# Mutating a nanobody against a polymerase beta nucleotidyltransferase domain

The target is a polymerase beta nucleotidyltransferase domain-containing protein from Candidatus Berkelbacteria.

Target sequence: MNLSQIKKKVIPILKSRQIAKAAIFGSYADRSSNKQSDIDILIDFGKNKHKKSLLDLIGLEQELTDATQTKVDLITYGSIYPPLKETIAKQQKTIL

Starting nanobody, numbered sequentially along the chain: EVQLVESGGGLVQAGGSLRLSCVASGITYRSKNMAWYRQPPGNERDWVATILLRVTYYADSVKGRFTVSRDNAKNTLYLQMNSLEPEDTATYYCWDGELKIWGQGTLVTVSS

Here is the predicted structure of the unmutated complex.
Amino acid sequence: MNLSQIKKKVIPILKSRQIAKAAIFGSYADRSSNKQSDIDILIDFGKNKHKKSLLDLIGLEQELTDATQTKVDLITYGSIYPPLKETIAKQQKTIL
Amino acid sequence: EVQLVESGGGLVQAGGSLRLSCVASGITYRSKNMAWYRQPPGNERDWVATILLRVTYYADSVKGRFTVSRDNAKNTLYLQMNSLEPEDTATYYCWDGELKIWGQGTLVTVSS
Repeated sequence: MNLSQIKKKVIPILKSRQIAKAAIFGSYADRSSNKQSDIDILIDFGKNKHKKSLLDLIGLEQELTDATQTKVDLITYGSIYPPLKETIAKQQKTIL
Repeated sequence: EVQLVESGGGLVQAGGSLRLSCVASGITYRSKNMAWYRQPPGNERDWVATILLRVTYYADSVKGRFTVSRDNAKNTLYLQMNSLEPEDTATYYCWDGELKIWGQGTLVTVSS
């Protein structure tokens, strides 16, 4: 599954969950992915972040995994060590 | 309640190696954003390395010498430290970015 196919399946689900910001990260962002590669996604709940729990994150992860038939791993932007944010911005592929 | 427990610290000669472990206890939750920090004696806690999903990042002072990795089946984060220098002497802490918790620390002393 290529990046375009991933975006087509992933973006509608992220929008339905009111995700403010998202990007593809890791092997799918740098085009080193293979058939066994997990899909790594950075997300930001935006204004809703304090209303969201770990269960919401796990549930979204499962829904995306089902839709793509590929394991999806989510993390939030808010947990990133601040000096790394610029480096990560250069490495990611924004999708939302 | 999740706790992070570091181990593997000790006394080592300059040029030597150590492998630190950080075990997450209490749940099967797999953290995706973990880091190592260190606090040299009398100084502030400094960032050492981060593993973000499967991508690793290192402080310039440790690049090429330290390697962060993890074993998700064992809920364990590792820091392999090679070519140790006296300036690496510090208490090393494990940090989980999703849970925002610290471990208790493990002391590493590098003698000249």

All structures and binding changes here are a computational model's predictions, not measurements.

## Leu52Ile, Tyr57Leu and Gly97Ala

Is binding better after Leu52Ile, Tyr57Leu and Gly97Ala, or not? Better, the model predicts.

In CDR2, Ile52 trades the target's Phe25 and Ile75 for Leu84, keeping Ile80 and Ile88. The binder's Leu57 lies against the target's Tyr81 and Leu84, giving up tyrosine's contact with Ile88 and hydrogen bond to Gln91. In CDR3, Ala97 makes a backbone hydrogen bond to the target's Ser79, which glycine only grazed. The whole pose shifts, so no mutation earns individual credit. This candidate becomes the baseline.

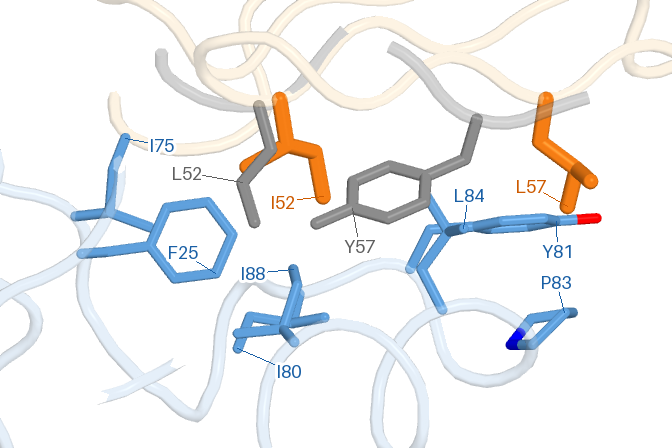
Leu52Ile and Tyr57Leu near the target's Tyr81, Leu84 and Ile88, with old side chains gray, new ones orange and target residues blue. The close-ups each come from a single predicted structure, whose polar contacts are dashed; the text counts only contacts that most of the models share.

## Thr50Ile and Ala97His

How would Thr50Ile and Ala97His change engagement with the target? They are predicted to weaken it.

Ile50, in CDR2, touches the same target residues as threonine, Tyr81 and Leu84. His97 reaches Ser79 and Tyr81, but the binder's Tyr29 loses the target's Leu57 and its hydrogen bond to Leu74's backbone. Extra bulk may be nudging CDR1 out of place. The baseline stands.

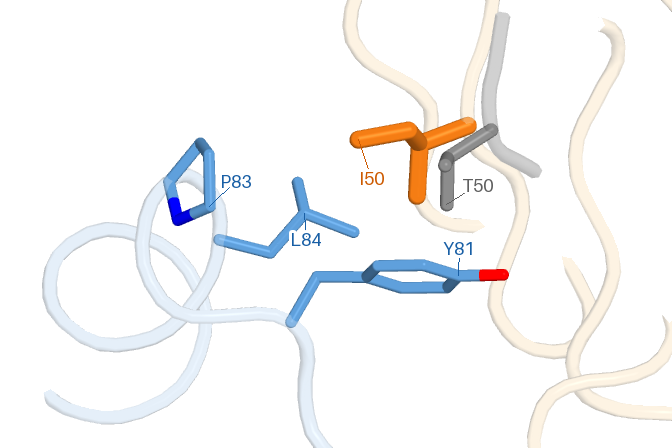
Thr50Ile beside the target's Tyr81 and Leu84.

## Leu53Phe and Leu57Trp

Are Leu53Phe and Leu57Trp likely to make the binder stickier? Yes, likely stickier, by prediction.

Phe53, in CDR2, keeps leucine's contacts with the target's Phe25, Asp40 and Ile75 and adds Asp73 and Leu74. Trp57 leaves the target's Tyr81, keeps Leu84 and gains Phe25 and Ile88. Broad rings plausibly cover these strand and helix surfaces more fully than leucine. Both enter the baseline.

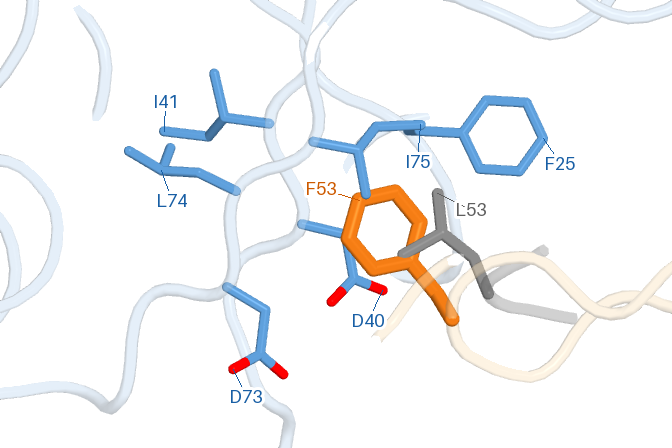
Leu53Phe among the target's Phe25, Asp40, Asp73, Leu74 and Ile75.

## Ile27Leu and Phe53Leu

Would Ile27Leu and Phe53Leu be worth keeping? No, predicted binding declines sharply.

In CDR1, Ile27 rests on the target's Leu54, whereas Leu27 finds no lasting partner. Leu53 lets go of the target's Phe25 and Leu74. Both mutations keep the side chain hydrophobic, so shape seems to matter too.

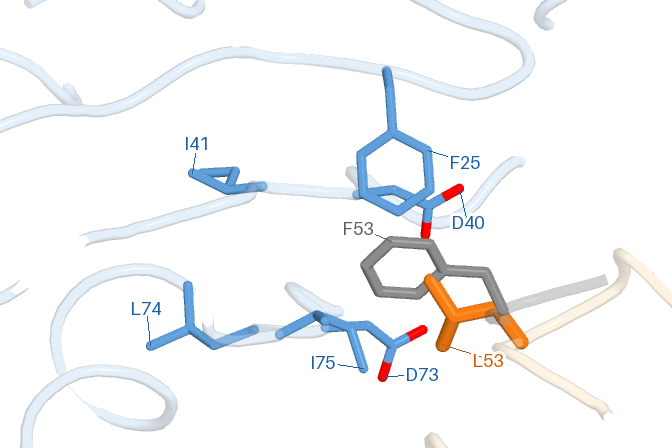
Phe53Leu near the target's Phe25, Leu74 and Ile75.

## Arg54Asn and Trp57Tyr

What is the expected effect of Arg54Asn and Trp57Tyr? They are expected to enhance binding.

Arg54, in CDR2, only brushes the target's Asp38, and asparagine makes no stable contact. Tyr57 gives up the target's Phe25, keeps Leu84 and Ile88, and regains the hydrogen bond to Gln91. A ring tipped with a hydroxyl seems to suit this hydrophobic patch with its polar edge, though Asn54 may also contribute. Both join the baseline.

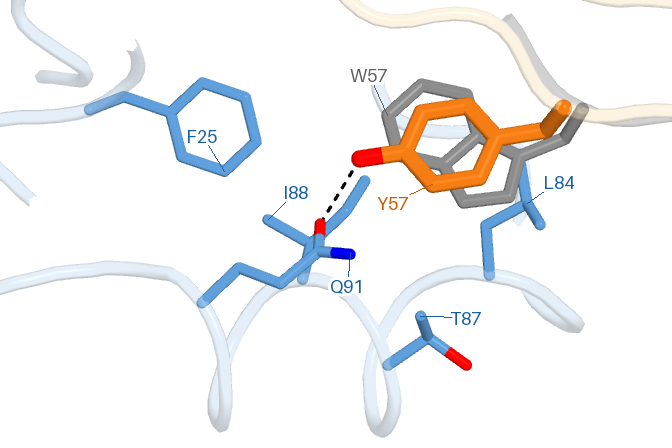
Trp57Tyr beside the target's Leu84, Ile88 and Gln91.

## Thr50Met and Ala97Asn

Do Thr50Met and Ala97Asn make the association less stable? Yes, much less stable in the prediction.

In the baseline, Thr50 touches the target's Leu84 and Ala97 touches Ser79. Both replacements are larger and may crowd these sites, but the model cannot place this candidate reliably, so its contacts are unknown.

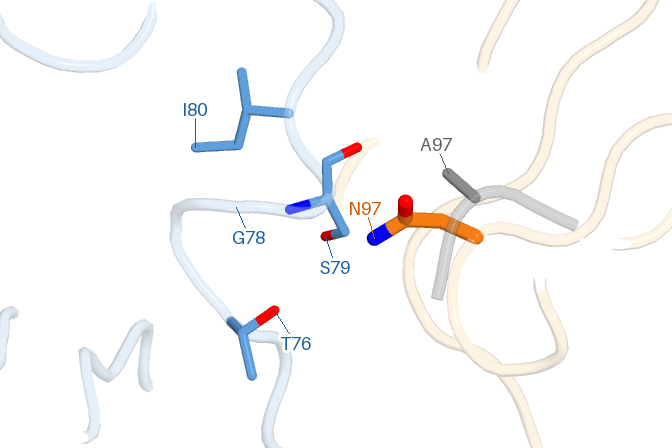
Ala97Asn, laid onto the baseline's pose, near the target's Gly78 and Ser79.

## Tyr29Asn, Phe53Leu and Tyr57Phe

Is binding better after Tyr29Asn, Phe53Leu and Tyr57Phe? No, it is predicted to be far worse.

Tyr29 covers the target's helical Leu54, Leu57 and Ile58, a hydrophobic patch that small, polar asparagine abandons. Leu53 loses the target's Phe25, Ile41 and Leu74. Phe57 keeps Leu84 and Ile88 and adds Thr87, but has no hydroxyl for Gln91. A new salt bridge from the binder's Lys32 to the target's Glu61 does not appear to compensate.

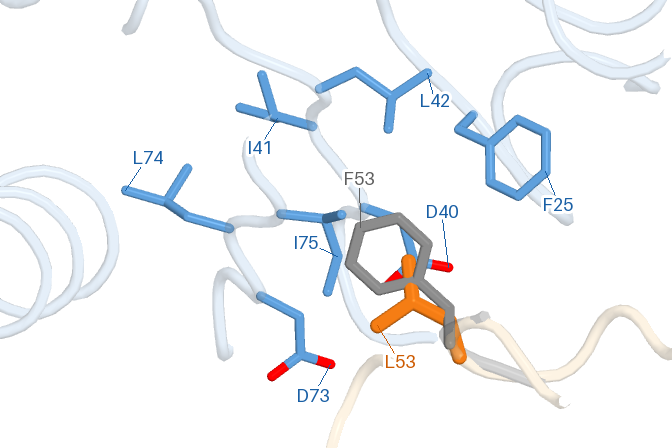
Phe53Leu near the target's Phe25, Ile41 and Leu74.

## Thr50Val and Phe53Tyr

How would Thr50Val and Phe53Tyr change engagement? They greatly weaken it, according to the model.

Valine replaces threonine's hydroxyl with a methyl beside the target's Leu84, while tyrosine adds a hydroxyl to the ring lying on the target's strands. No trustworthy pose emerges, so contacts cannot explain why such small changes cost so much.

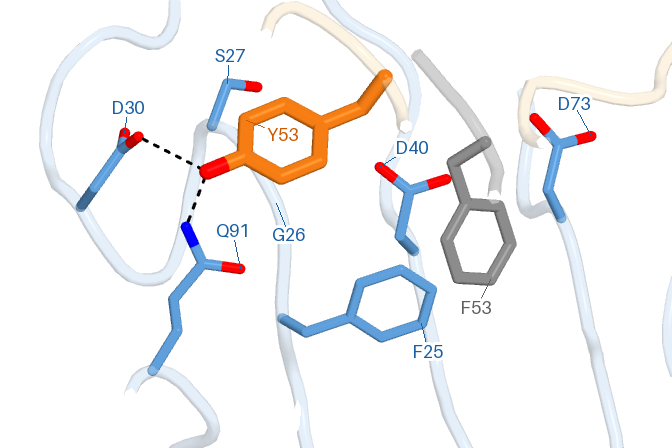
Phe53Tyr with the target's Phe25, Asp40 and Asp73.

## Tyr29Val, Tyr57Asn and Glu98Val

Are Tyr29Val, Tyr57Asn and Glu98Val likely to make the binder stickier? No, the prediction is far less sticky.

The tyrosines each cover a helical patch on the target, and Glu98, in CDR3, hydrogen-bonds to the target's Thr76 and Ser79. This candidate removes both rings and the carboxylate together. Its placement is uncertain, and the blame cannot be divided.

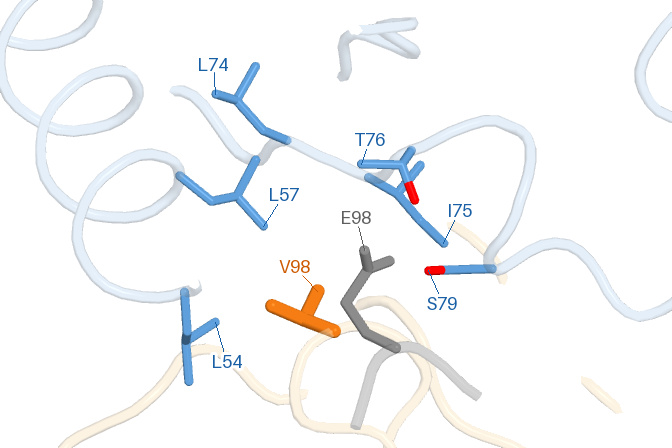
Glu98Val near the target's Leu57, Thr76 and Ser79.

## Phe53Met and Tyr57Phe

If Phe53Met and Tyr57Phe were adopted, would they be worth keeping? No, computed binding falls steeply.

Met53 holds the target's Asp40, Asp73, Leu74 and Ile75 but misses Phe25 and Ile41. Phe57 again exchanges Gln91 for Thr87. A flexible chain may substitute poorly for a flat ring, and the missing hydrogen bond probably adds to the cost.

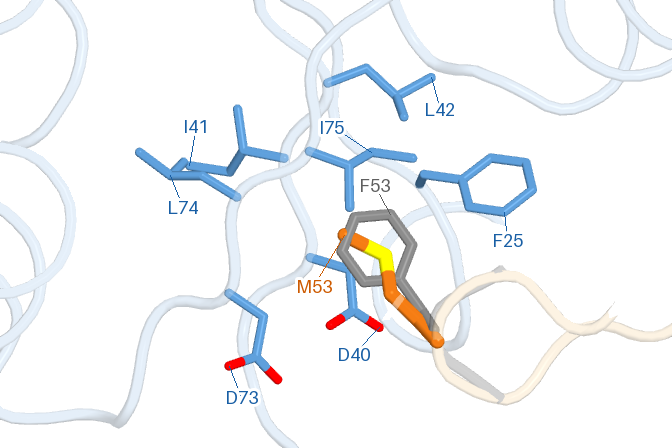
Phe53Met among the target's Phe25, Ile41 and Ile75.

## Phe53Asp and Tyr57Glu

In short, what should we expect from Phe53Asp and Tyr57Glu? Greatly diminished binding is expected.

The model settles on no dependable pose. Judging from the baseline, Asp53 would face the target's like-charged Asp40 and Asp73, and Glu57 would bring a charge to the hydrophobic Leu84 and Ile88.

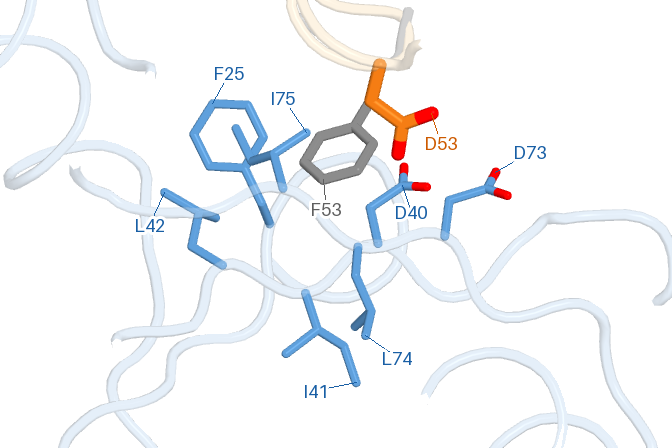
Phe53Asp, laid onto the baseline's pose, near the target's Asp40 and Asp73.

## Phe53Leu and Ala97Glu

Do Phe53Leu and Ala97Glu destabilize the association? Yes, severely, the model predicts.

Leucine again removes the ring from the target's strands, and glutamate puts a long, charged side chain where alanine meets the target's Ser79. Earlier returns to Leu53 kept a credible pose and this one does not, so Glu97 may add trouble of its own.

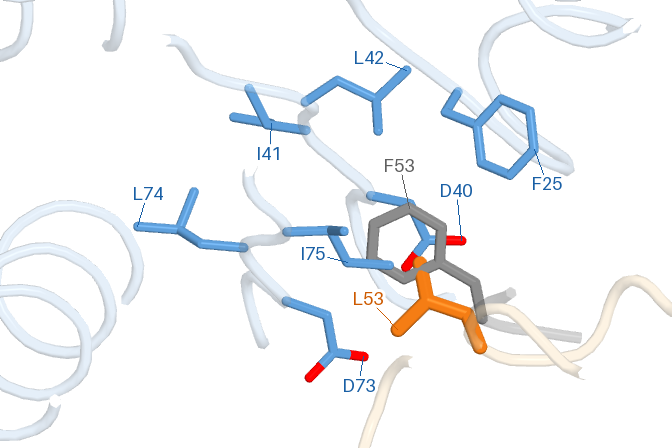
Phe53Leu beside the target's Phe25, Asp73 and Ile75.

## Tyr29Glu, Lys32Arg and Lys100Tyr

Is binding better after Tyr29Glu, Lys32Arg and Lys100Tyr, or not? It is modelled as much worse.

Glu29 leaves the target's Leu54, Leu57 and Ile58. Arg32, in CDR1, keeps lysine's salt bridge to the target's Asp73 and adds one to Glu61, but approaches the positive Lys71. Position 100, in CDR3, only skims the target's Gly78 either way. The binder's Ala97 and Glu98 also lose contacts. Lost packing plausibly outweighs the extra salt bridge.

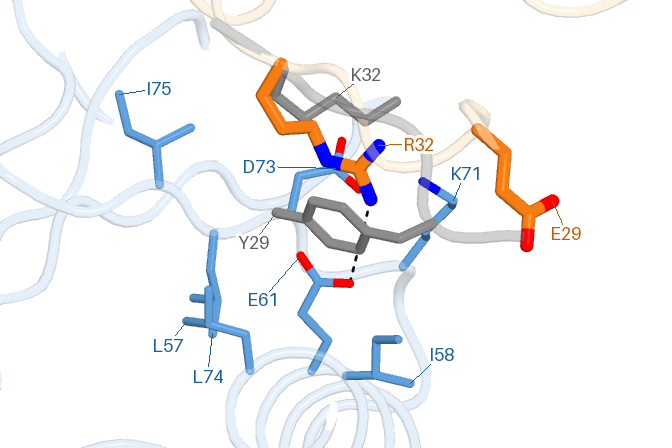
Lys32Arg and Tyr29Glu near the target's Leu57, Ile58, Glu61 and Asp73.

## Tyr29Asn and Ile52Phe

What would Tyr29Asn and Ile52Phe do to engagement? They are predicted to weaken it drastically.

Asparagine again strips the ring from the target's Leu54 patch. Ile52 now only grazes the target's Phe25, Ile75 and Ile88, but light contact need not mean room for phenylalanine. With no reliable pose, crowding remains a guess.

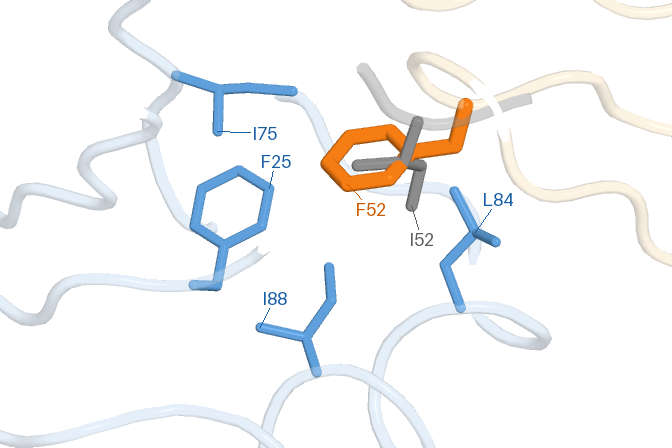
Ile52Phe among the target's Phe25, Ile75 and Ile88.

## Phe53Tyr and Val55Ala

Are Phe53Tyr and Val55Ala likely to make the binder stickier? No, less sticky is the prediction.

Tyr53 hydrogen-bonds to the target's backbone at Ile41, Asp73 and Ile75, but stops packing against Ile41 and Leu74. Ala55, in CDR2, still touches the target's Phe25, with less surface than valine. The new bonds may not repay the cost of taking a hydroxyl out of water, or the smaller Ala55 may be responsible.

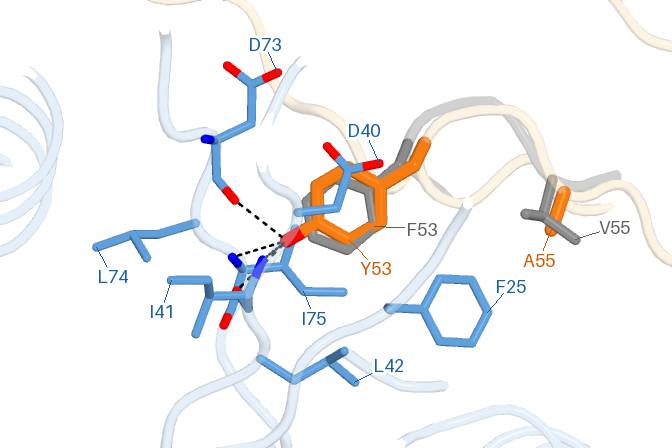
Phe53Tyr and Val55Ala near the target's Phe25, Ile41, Asp73 and Ile75.

## Ile52Arg, Tyr57Trp and Glu98Val

Would Ile52Arg, Tyr57Trp and Glu98Val be worth adopting? No, predicted binding declines heavily.

The pose is too uncertain to read. Arginine would put a charge near the target's hydrophobic Ile75 and Ile88, and valine lacks glutamate's means of bonding to Thr76 and Ser79. Trp57 was accommodated earlier, making the other two likelier culprits.

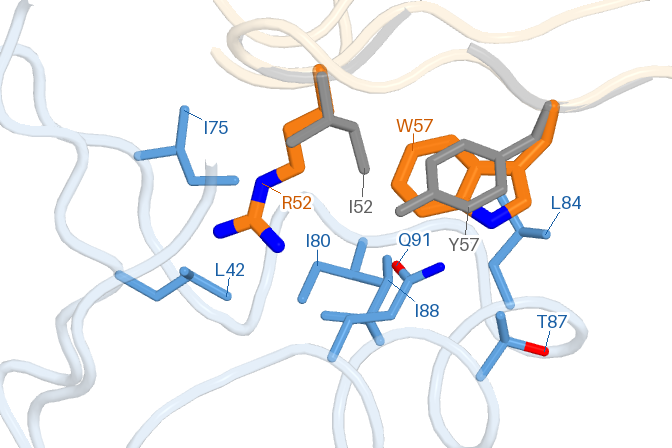
Tyr57Trp and Ile52Arg, laid onto the baseline's pose, near the target's Ile75, Leu84 and Ile88.

## Arg30Tyr and Ala97Tyr

What effect is expected from Arg30Tyr and Ala97Tyr? They are expected to diminish binding greatly.

In CDR1, Tyr30 removes a like-charge pairing with the target's Lys71 but makes only glancing contact there and at Asp73. Tyr97 adds the target's Tyr81 to Ser79, while neighboring Glu98 slides from the target's Leu57 and Thr76 toward Ser79. Bulk at position 97 may again be disturbing other contacts.

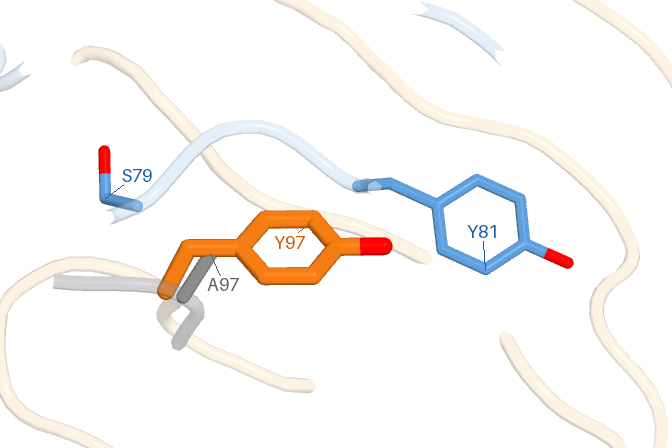
Ala97Tyr beside the target's Ser79 and Tyr81.

## Phe53Arg and Val55Trp

Do Phe53Arg and Val55Trp make the association less stable? Yes, far less stable, as computed.

Arg53 forms salt bridges with the target's Asp38, Asp40 and Asp73, but abandons Phe25, Ile41, Leu74 and Ile75. Trp55 keeps the target's Phe25 and adds Gly26, while the binder's Tyr57 stops packing against Gln91. Despite its acidic rim, this site seems to reward hydrophobic packing over charge pairing.

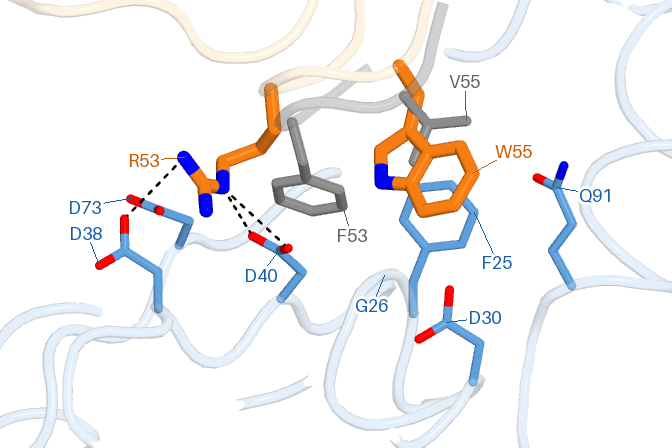
Phe53Arg and Val55Trp near the target's Phe25, Asp38, Asp40 and Asp73.

## Arg30Ser, Asn33Asp and Phe53Tyr

Is binding better after Arg30Ser, Asn33Asp and Phe53Tyr? No, the prediction is far worse.

Serine removes the positive charge near the target's Lys71. In CDR1, Asn33 touches the target's Ile75 and hydrogen-bonds to Ser79, including its backbone, and aspartate lacks the amide's donor group. Tyr53 again adds a hydroxyl. No convincing pose results, so the cause stays open.

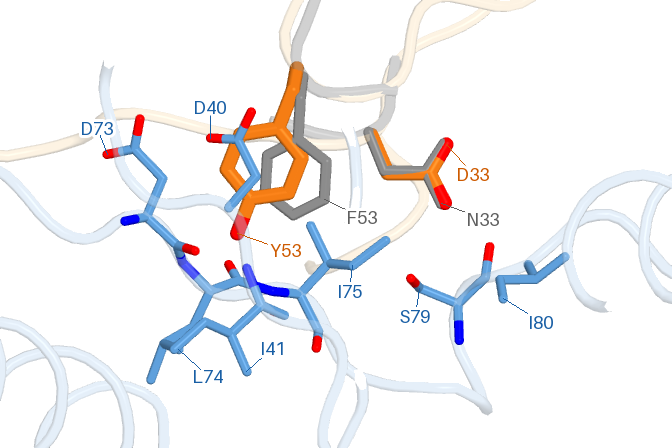
Phe53Tyr and Asn33Asp, laid onto the baseline's pose, near the target's Asp73, Ile75 and Ser79.

## What this target wants from a binder

The best design is the baseline reached with Arg54Asn and Trp57Tyr. It differs from the start by Leu52Ile, Leu53Phe, Arg54Asn and Gly97Ala, with Tyr57 restored. It is predicted to bind far better than the start, with a confidently modelled interface.

Final sequence: EVQLVESGGGLVQAGGSLRLSCVASGITYRSKNMAWYRQPPGNERDWVATIIFNVTYYADSVKGRFTVSRDNAKNTLYLQMNSLEPEDTATYYCWDAELKIWGQGTLVTVSS

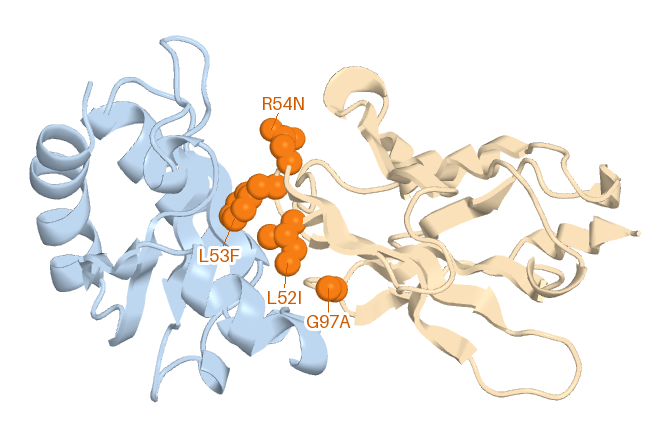
The final complex, with the target pale blue, the binder pale orange and side chains that differ from the start as orange spheres.

Because mutations came in groups, each position's role is inferred. The predictions favor aromatic anchors on the binder: Phe53 across the target's Phe25 and strand residues Ile41, Leu74 and Ile75; Tyr29 on the helix bearing Leu54, Leu57 and Ile58; and Tyr57 on Leu84 and Ile88, with its hydroxyl reaching Gln91.

Around these, they favor keeping the binder's polar contacts: Lys32 with the target's Asp73, Asn33 with Ser79, and Glu98 with Thr76 and Ser79. The binder's Trp47, Val55 and Leu99 supply further hydrophobic packing, and compact Thr50, Ile52 and Ala97 appear to suit their sites.

The predictions disfavor replacing the anchors with smaller or charged residues, adding a hydroxyl at position 53, enlarging positions 50, 52 or 97, and giving up hydrophobic packing for extra salt bridges.